Engineer: The target is a predicted nucleotidyltransferase from Chromatiaceae: MAHPHPQSSSRASRGKTATQCPFDYSRLKARWAEQRQESANLSECLLDQVEREGAAVFSRYHATRAIAFGSLVEGRVHPRSDIDLVVLGTDPTDYWALRRDLEETIGRPIDLHTESDDARFVAKAIDRGKVIYAA

The starting minibinder is: SSEGLSEEELEELERRAKYLVRMFLPETPEPYRKWRRGEPMEPREARRFMKDMKRLGRFLKKFRERLGEERFERALREAQ

The two are predicted to dock like this:
């Protein structure tokens, strides 16, 4: 009876052999696969929501196109992700009003870009993104 | 420096400058106050505030260049 805490000490020691590293990696891979699927499902739902609920706002501000890009289109959002948008054709002085209305409607922070942003960045975002509104 | 703009064009630019400032103000009162007082902001809140301040600065610079100093300062005073 050498162990005052035999249950915790002996079970932890016996449950963890010197070869435990290989099977821990397999469990890690399975968890990563589950996280990827959850992110893809969330991304699909959010993209549908932005398309549905954003249309009235884009129309109100006379947008000619709206493009979603980044993690939303790539299927990699998480619960706290911003929504990345390029919105074209709006009056530049409406930037904050437009962003506020989108955020109130969709219920998430919007990272809003327009023609006033860096042209190379905007062009790349449009090229890699998905058109979600066109007037 | 009006750059050859008509009085109507200058008045419209003044109205747009006032509108811009008035639309911006509801976005910044709390983050601006935190920043001035050295109160903590969440990193996301801080990044967005700094981007907004940079964007506002670009707009105000363009308005100042087109309106000239007197009209620009008047617009800012009236917008508050």
């Amino acid at each position: 009876m050498a162990h005052p805490h035999p249950q915790s000490s002996s079970r932890a020691s016996r449950g963890k052999t010197a070869t435990q590293c290989p099977f821990d990696y397999s469990r890690l891979k399975a968890r990563w696969a589950e996280q990827r699927q959850e992110s893809a499902n969330l991304s699909e739902c959010l993209l549908d929501q932005v398309e549905r609920e954003g249309a009235a706002v884009f129309s109100r501000y006379h947008a000619t196109r709206a493009i979603a890009f980044g993690s939303l289109v790539e299927g990699r959002v998480h619960p706290r992700s911003d929504i990345d948008l390029v919105v074209l054709g709006t009056d530049p002085t409406d930037y904050w009003a437009l962003r506020r209305d989108l955020e109130e409607t969709i219920g998430r922070p919007i990272d809003l870009h327009t023609e006033s942003d860096d042209a190379r960045f905007v062009a790349k975002a449009i090229d890699r993104g998905k058109v979600i509104y066109a007037a | 420096s009006s750059e050859g703009l008509s009085e109507e064009e200058l008045e419209e630019l003044e109205r747009r400058a006032k509108y811009l400032v008035r639309m911006f103000l509801p976005e910044t009162p709390e983050p601006y106050r935190k920043w001035r007082r050295g109160e903590p902001m969440e990193p996301r809140e801080a990044r967005r505030f700094m981007k907004d301040m940079k964007r506002l600065g670009r707009f105000l610079k363009k308005f100042r260049e087109r309106l000239g100093e007197e009209r620009f300062e008047r617009a800012l005073r009236e917008a508050q």

Analyst: All structures and binding outcomes here are predictions, not experimental measurements.

Engineer: The first trial is p.Arg16Gln/p.Phe24Tyr, in the binder's first helix. Arg16 forms a salt bridge with target Asp91, and Phe24 rests against target Trp96. What happens?

Analyst: The pair is predicted to impair binding severely. No reliable bound arrangement emerges, so the new contacts are unknown. Losing a charge pair or adding a hydroxyl beside the tryptophan could each be responsible.

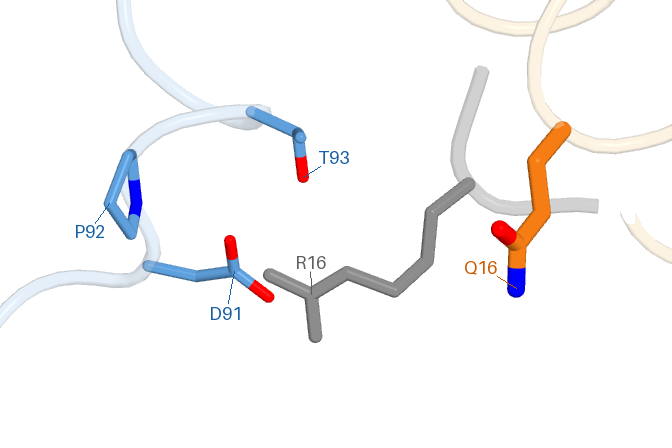
The p.Arg16Gln site, with the old side chain gray, the new one orange, and target Asp91, Pro92 and Thr93 blue. Here and below, any dashes link polar atoms that lie close in one sampled model; the discussion ignores those that don't recur across predictions.

Engineer: What about p.Asp52Gln/p.Arg55Gln, in helix 3? Asp52 touches and hydrogen-bonds to target Trp96 and pairs with target Arg99. Arg55 lies against the target's Tyr95 and Trp96 and pairs with its Asp117.

Analyst: This is expected to be a much weaker binder, again with no trustworthy placement on the target. Glutamine can hydrogen-bond but cannot replace either salt bridge, which probably matters.

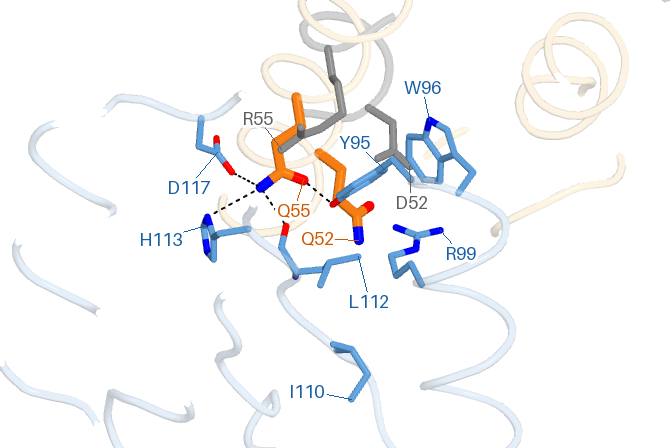
The p.Asp52Gln/p.Arg55Gln sites, with target residues including Tyr95, Trp96, Arg99 and Asp117.

Engineer: And p.Met23Asn, where the helix 1 methionine touches target Ala97?

Analyst: It is predicted to improve binding, and it joins the parent sequence. The backbone of Asn23 hydrogen-bonds to target Arg100, and binder Pro26 now meets that arginine too. A shorter, polar side chain may let this stretch settle closer to the target.

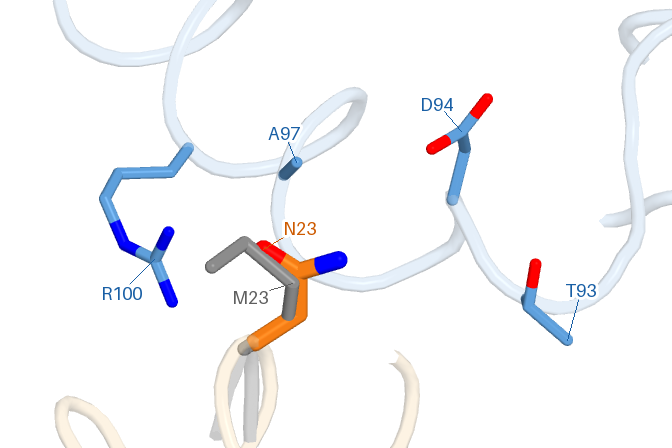
The p.Met23Asn site beside target Thr93, Asp94, Ala97 and Arg100.

Engineer: How does p.Arg16Ala fare? That is the arginine paired with target Asp91.

Analyst: A far weaker binder is expected. Ala16 only grazes target Thr93. Binder Tyr19 loses target Asp94 and Asn23 loses its backbone bond, although binder Arg55 picks up contacts. This single mutation shows that Arg16 matters, probably because its long, charged side chain anchors helix 1.

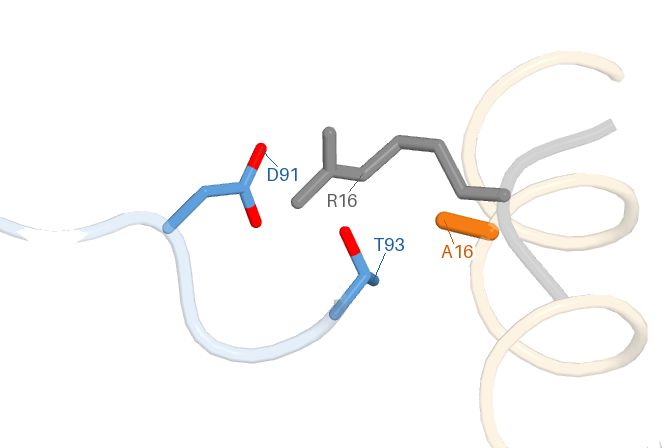
The p.Arg16Ala site with target Asp91 and Thr93.

Engineer: Next is p.Tyr19Phe/p.Arg44His. Tyr19, in helix 1, touches target Thr93 and Asp94, hydrogen-bonding to the latter. Arg44, in helix 3, bonds to the backbone of target Arg80 and pairs with target Asp82.

Analyst: Together they are predicted to impair binding greatly. Phe19 just brushes Thr93, His44 has no lasting contact, and helix 1 loses some contacts with target Arg99 and Arg100. Phenylalanine lacks the hydroxyl, and histidine is shorter and mostly neutral, so either could explain the loss.

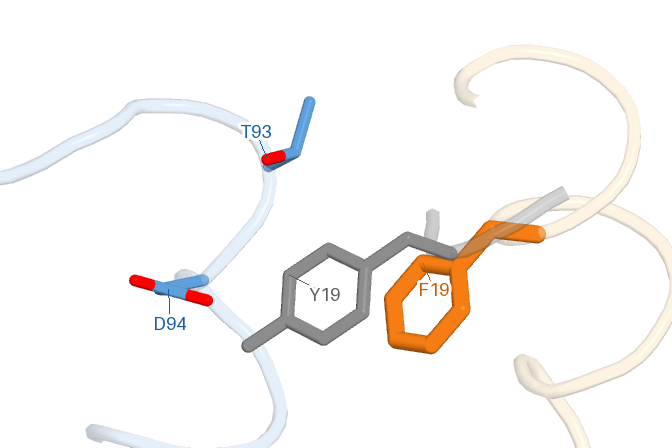
The p.Tyr19Phe site with target Thr93 and Asp94.

Engineer: Binder Pro26, in helix 1, leans on target Arg100. What does p.Pro26Glu do?

Analyst: Predicted binding is about the same, so the parent sequence stays. Glu26 hardly reaches Arg100, and the backbone bond of binder Asn23 disappears, while binder Phe59 gains target Ser116. No salt bridge forms, which may be why the opposite charge brings no benefit.

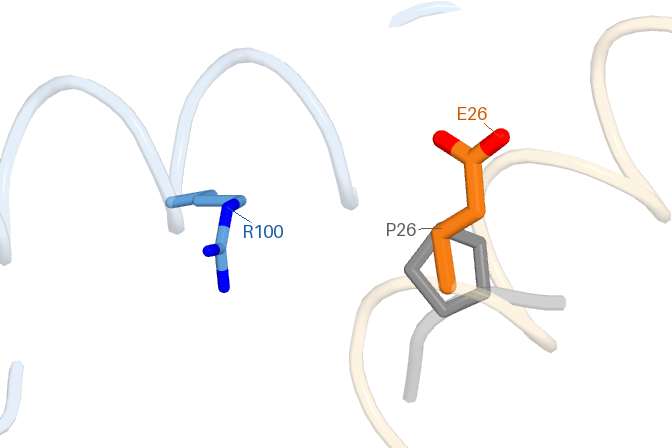
The p.Pro26Glu site next to target Arg100.

Engineer: Then p.Glu27Ala/p.Ala75Val? Glu27, in helix 1, touches the target's Trp96 and forms salt bridges with its Arg99 and Arg100. Ala75, in helix 4, has no stable target contact.

Analyst: Binding is expected to be essentially unchanged, and neither mutation is kept. Ala27 still touches Trp96, and Val75 stays off the target. Binder Asn23 trades its backbone bond for another hydrogen bond to Arg100, and binder Pro26 loses its contact. The Glu27 salt bridges seem dispensable, perhaps because they barely repay the cost of shedding water.

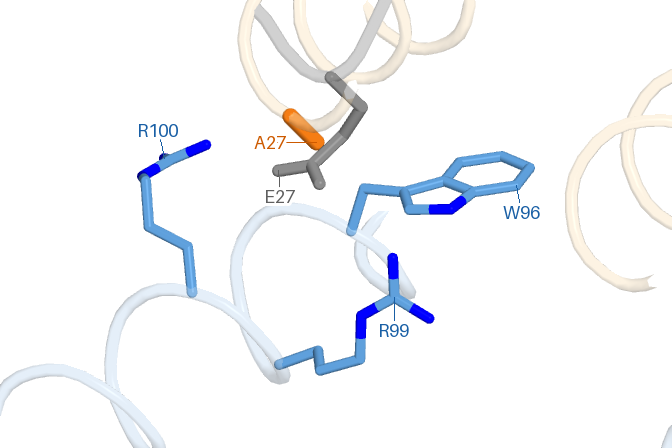
The p.Glu27Ala site with target Trp96, Arg99 and Arg100.

Engineer: What of p.Phe24Lys/p.Glu27Arg? Both old residues touch target Trp96, and Glu27 has those two salt bridges.

Analyst: The prediction is a much weaker binder. Lys24 goes to target Thr93 and pairs with target Asp94, while Arg27 finds no steady partner. Binder Arg16 loses its salt bridge and Tyr19 its hydrogen bond. The new positive charges plausibly displace helix 1, with lysine seeking an acid and arginine repelled by the target's arginines.

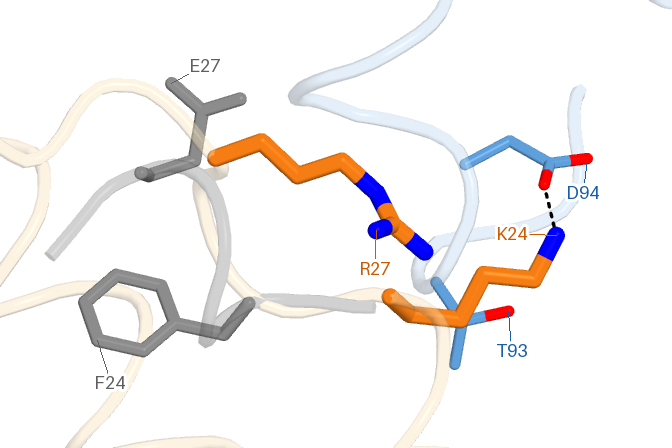
The p.Phe24Lys/p.Glu27Arg sites with target Thr93 and Asp94, the old binder overlaid on the new pose.

Engineer: And p.Pro26Leu/p.Glu27Ala? Pro26 touches target Arg100, and Glu27 contacts target Trp96, Arg99 and Arg100.

Analyst: This pair is predicted to improve binding, and both mutations enter the parent sequence. Leu26 lies against Arg100 and Ala27 against Trp96. Binder Arg48 gains a hydrogen bond to the backbone of target Ile110, while a few contacts go, including the bridge from binder Lys51 to target Asp111. Leucine may cover the arginine's hydrocarbon stem better and suit a helix better than proline, but it is not tested alone.

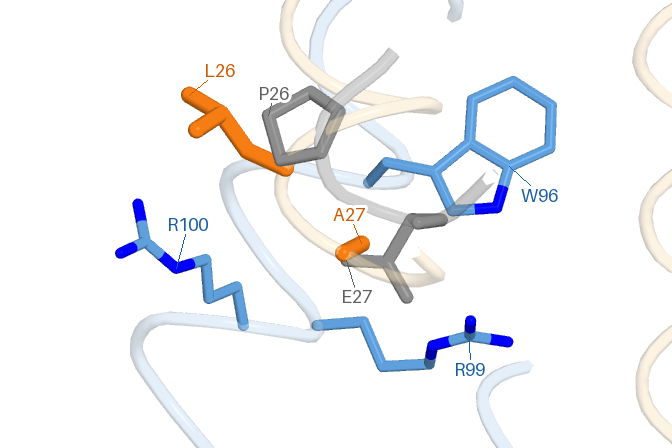
The p.Pro26Leu/p.Glu27Ala sites with target Trp96, Arg99 and Arg100.

Engineer: Now p.Phe24Leu/p.Arg55Glu. Both old residues touch target Trp96. Arg55 also meets the target's Tyr95, hydrogen-bonds to its Ser116 and pairs with its Asp117.

Analyst: These are predicted to impair binding sharply. Both new residues still reach Trp96, but Glu55 keeps none of the arginine's other partners. Placing a negative charge near Asp117 is a likely cause, though losing the aromatic ring may contribute.

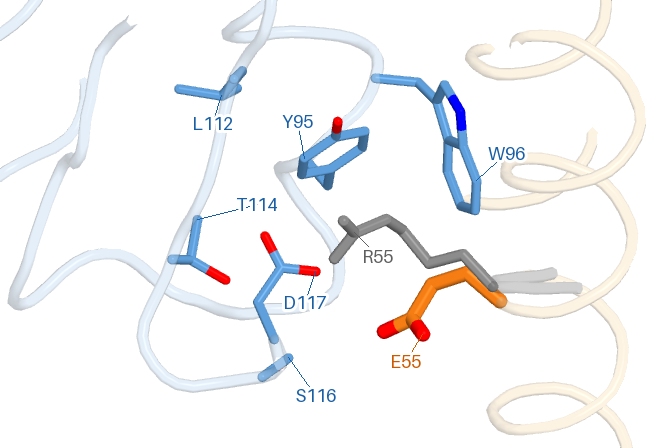
The p.Arg55Glu site, with target residues including Tyr95, Trp96, Ser116 and Asp117.

Engineer: What about p.Glu73Gln, at a helix 4 position with no persistent target contact?

Analyst: No real change in binding is expected, and the parent sequence stands. Gln73 also stays clear of the target, so this charge probably matters little to the interface.

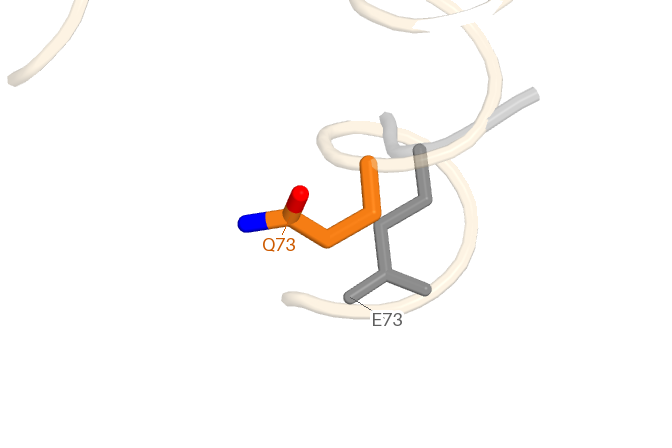
The p.Glu73Gln site, with no target residue near enough to draw.

Engineer: How about p.Tyr19Met/p.Ala27Val? Tyr19 hydrogen-bonds to target Asp94, and Ala27 touches target Trp96.

Analyst: That is expected to be a far weaker binder. Met19 contacts target Thr93 instead. Val27 touches Trp96 and target Arg100, while binder Leu26 loses that arginine. Both replacements of Tyr19 remove its hydroxyl, suggesting that the bond to Asp94 matters, but each comes with a second mutation, and valine could be crowding its neighbours.

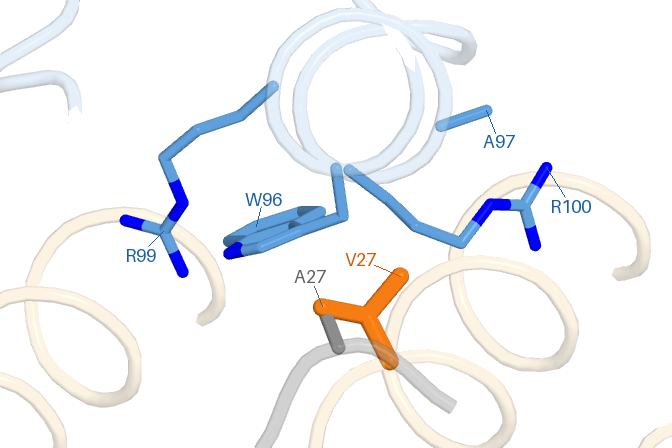
The p.Ala27Val site with target Trp96, Ala97, Arg99 and Arg100.

Engineer: And p.Leu5Tyr/p.Pro29Lys? Leu5 is in a binder loop and Pro29 in helix 2, neither in regular contact with the target.

Analyst: Predicted binding holds roughly level, and the pair is not carried forward. Neither new residue engages the target. Binder Arg48 loses its bond to target Ile110, which suggests that this bond is not essential.

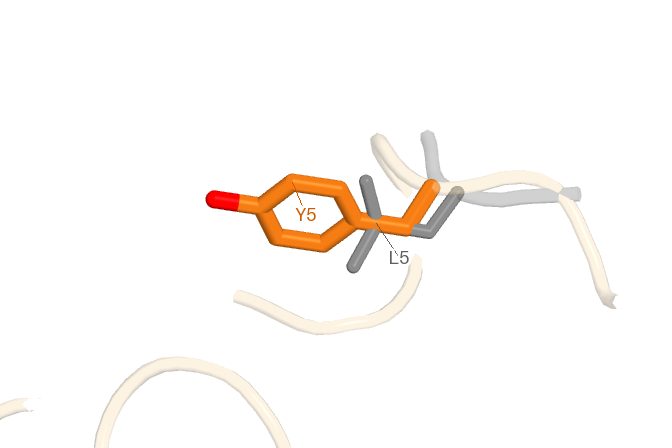
The p.Leu5Tyr site, with no target residue within drawing range.

Engineer: Binder Leu20, in helix 1, sits against target Thr93 and Trp96. What follows from p.Leu20Ala?

Analyst: It is predicted to impair binding. Ala20 keeps Thr93 but no longer reaches Trp96. Binder Arg16 and Tyr19 add packing against Thr93, apparently too little to replace the hydrophobic cover on the tryptophan.

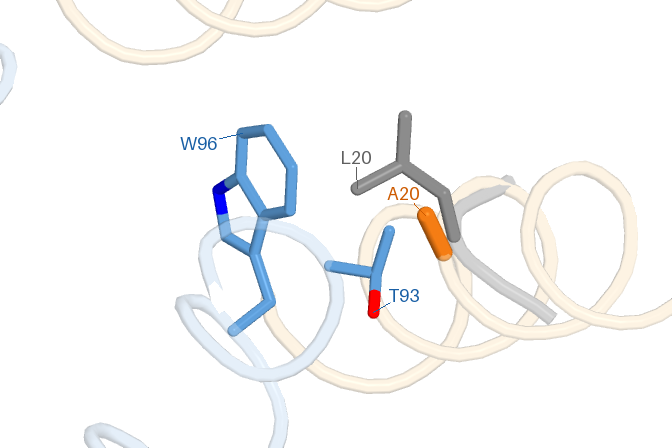
The p.Leu20Ala site with target Thr93 and Trp96.

Engineer: And p.Leu20Ala/p.Arg55Val, changing that leucine along with the arginine that contacts target Tyr95, Trp96, Ser116 and Asp117?

Analyst: A much weaker binder than the parent sequence is expected. Ala20 again touches only target Thr93. Val55 keeps both aromatic contacts but loses Ser116 and Asp117. The drop exceeds that of p.Leu20Ala alone, so Arg55 appears to contribute through its reach and charge as well as its packing.

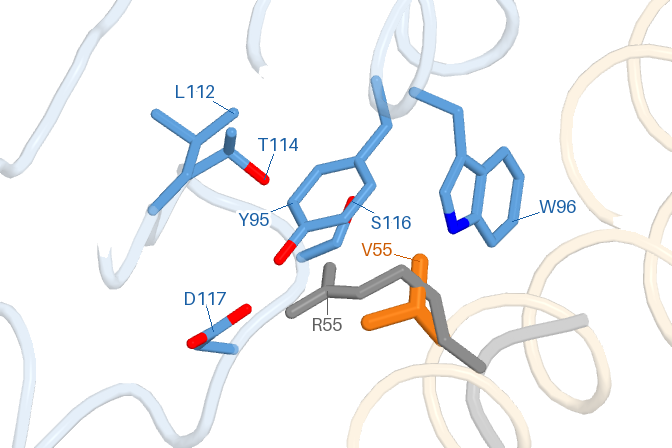
The p.Arg55Val site, with target residues including Tyr95, Trp96, Ser116 and Asp117.

Engineer: What does p.Phe24Ala/p.Arg58Gln do? Phe24 rests on target Trp96, and Arg58, in helix 3, only skims target Ser116.

Analyst: The combination is predicted to impair binding and is not kept. Ala24 still touches Trp96, Gln58 has no steady contact, and binder Leu26 and Arg48 lose contacts. A methyl group covers less of the tryptophan than a ring does, which is the likelier cause, although the two mutations are not separated.

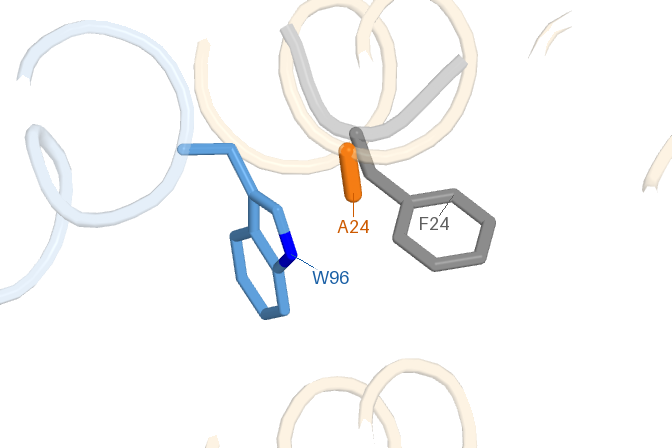
The p.Phe24Ala site with target Trp96.

Engineer: Which design is best overall?

Analyst: The one carrying p.Met23Asn/p.Pro26Leu/p.Glu27Ala. It is expected to be a much stronger binder than the start, and its interface is modelled with confidence: SSEGLSEEELEELERRAKYLVRNFLLATPEPYRKWRRGEPMEPREARRFMKDMKRLGRFLKKFRERLGEERFERALREAQ

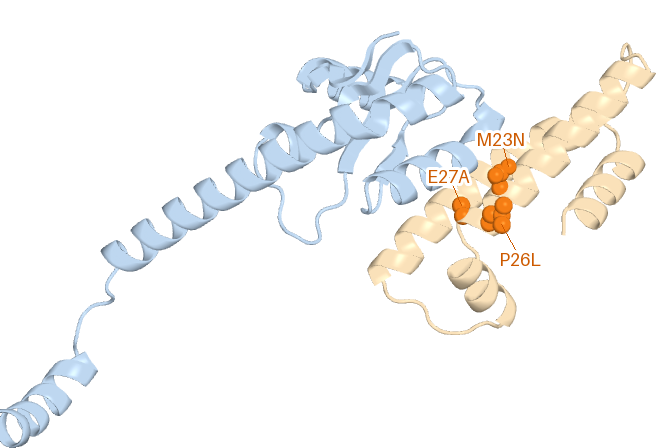
The whole final complex, with the target pale blue, the binder pale orange, and side chains that differ from the start as orange spheres.

Engineer: What does this target want from a binder?

Analyst: The predictions favor hydrophobic cover around target Trp96, with bulky side chains at binder Leu20 and probably Phe24. Binder Leu56 and Phe59 also line that site but are untested.

Around it, they favor long, positive side chains facing the target's acids: binder Arg16 for Asp91 and binder Arg55 for Asp117. Paired mutations also support, less directly, keeping binder Tyr19 for target Asp94, Arg44 for target Asp82, and Asp52 for target Trp96 and Arg99. Near target Ala97 and Arg100, the favored binder combination is a short, polar Asn23, a hydrophobic Leu26 and a small Ala27, with no need for an acid at 26 or 27.

The predictions argue against shrinking the residues around Trp96, removing or reversing the anchoring charges, and putting positive charges at binder positions 24 and 27 together. The mutations tried away from the interface make little predicted difference.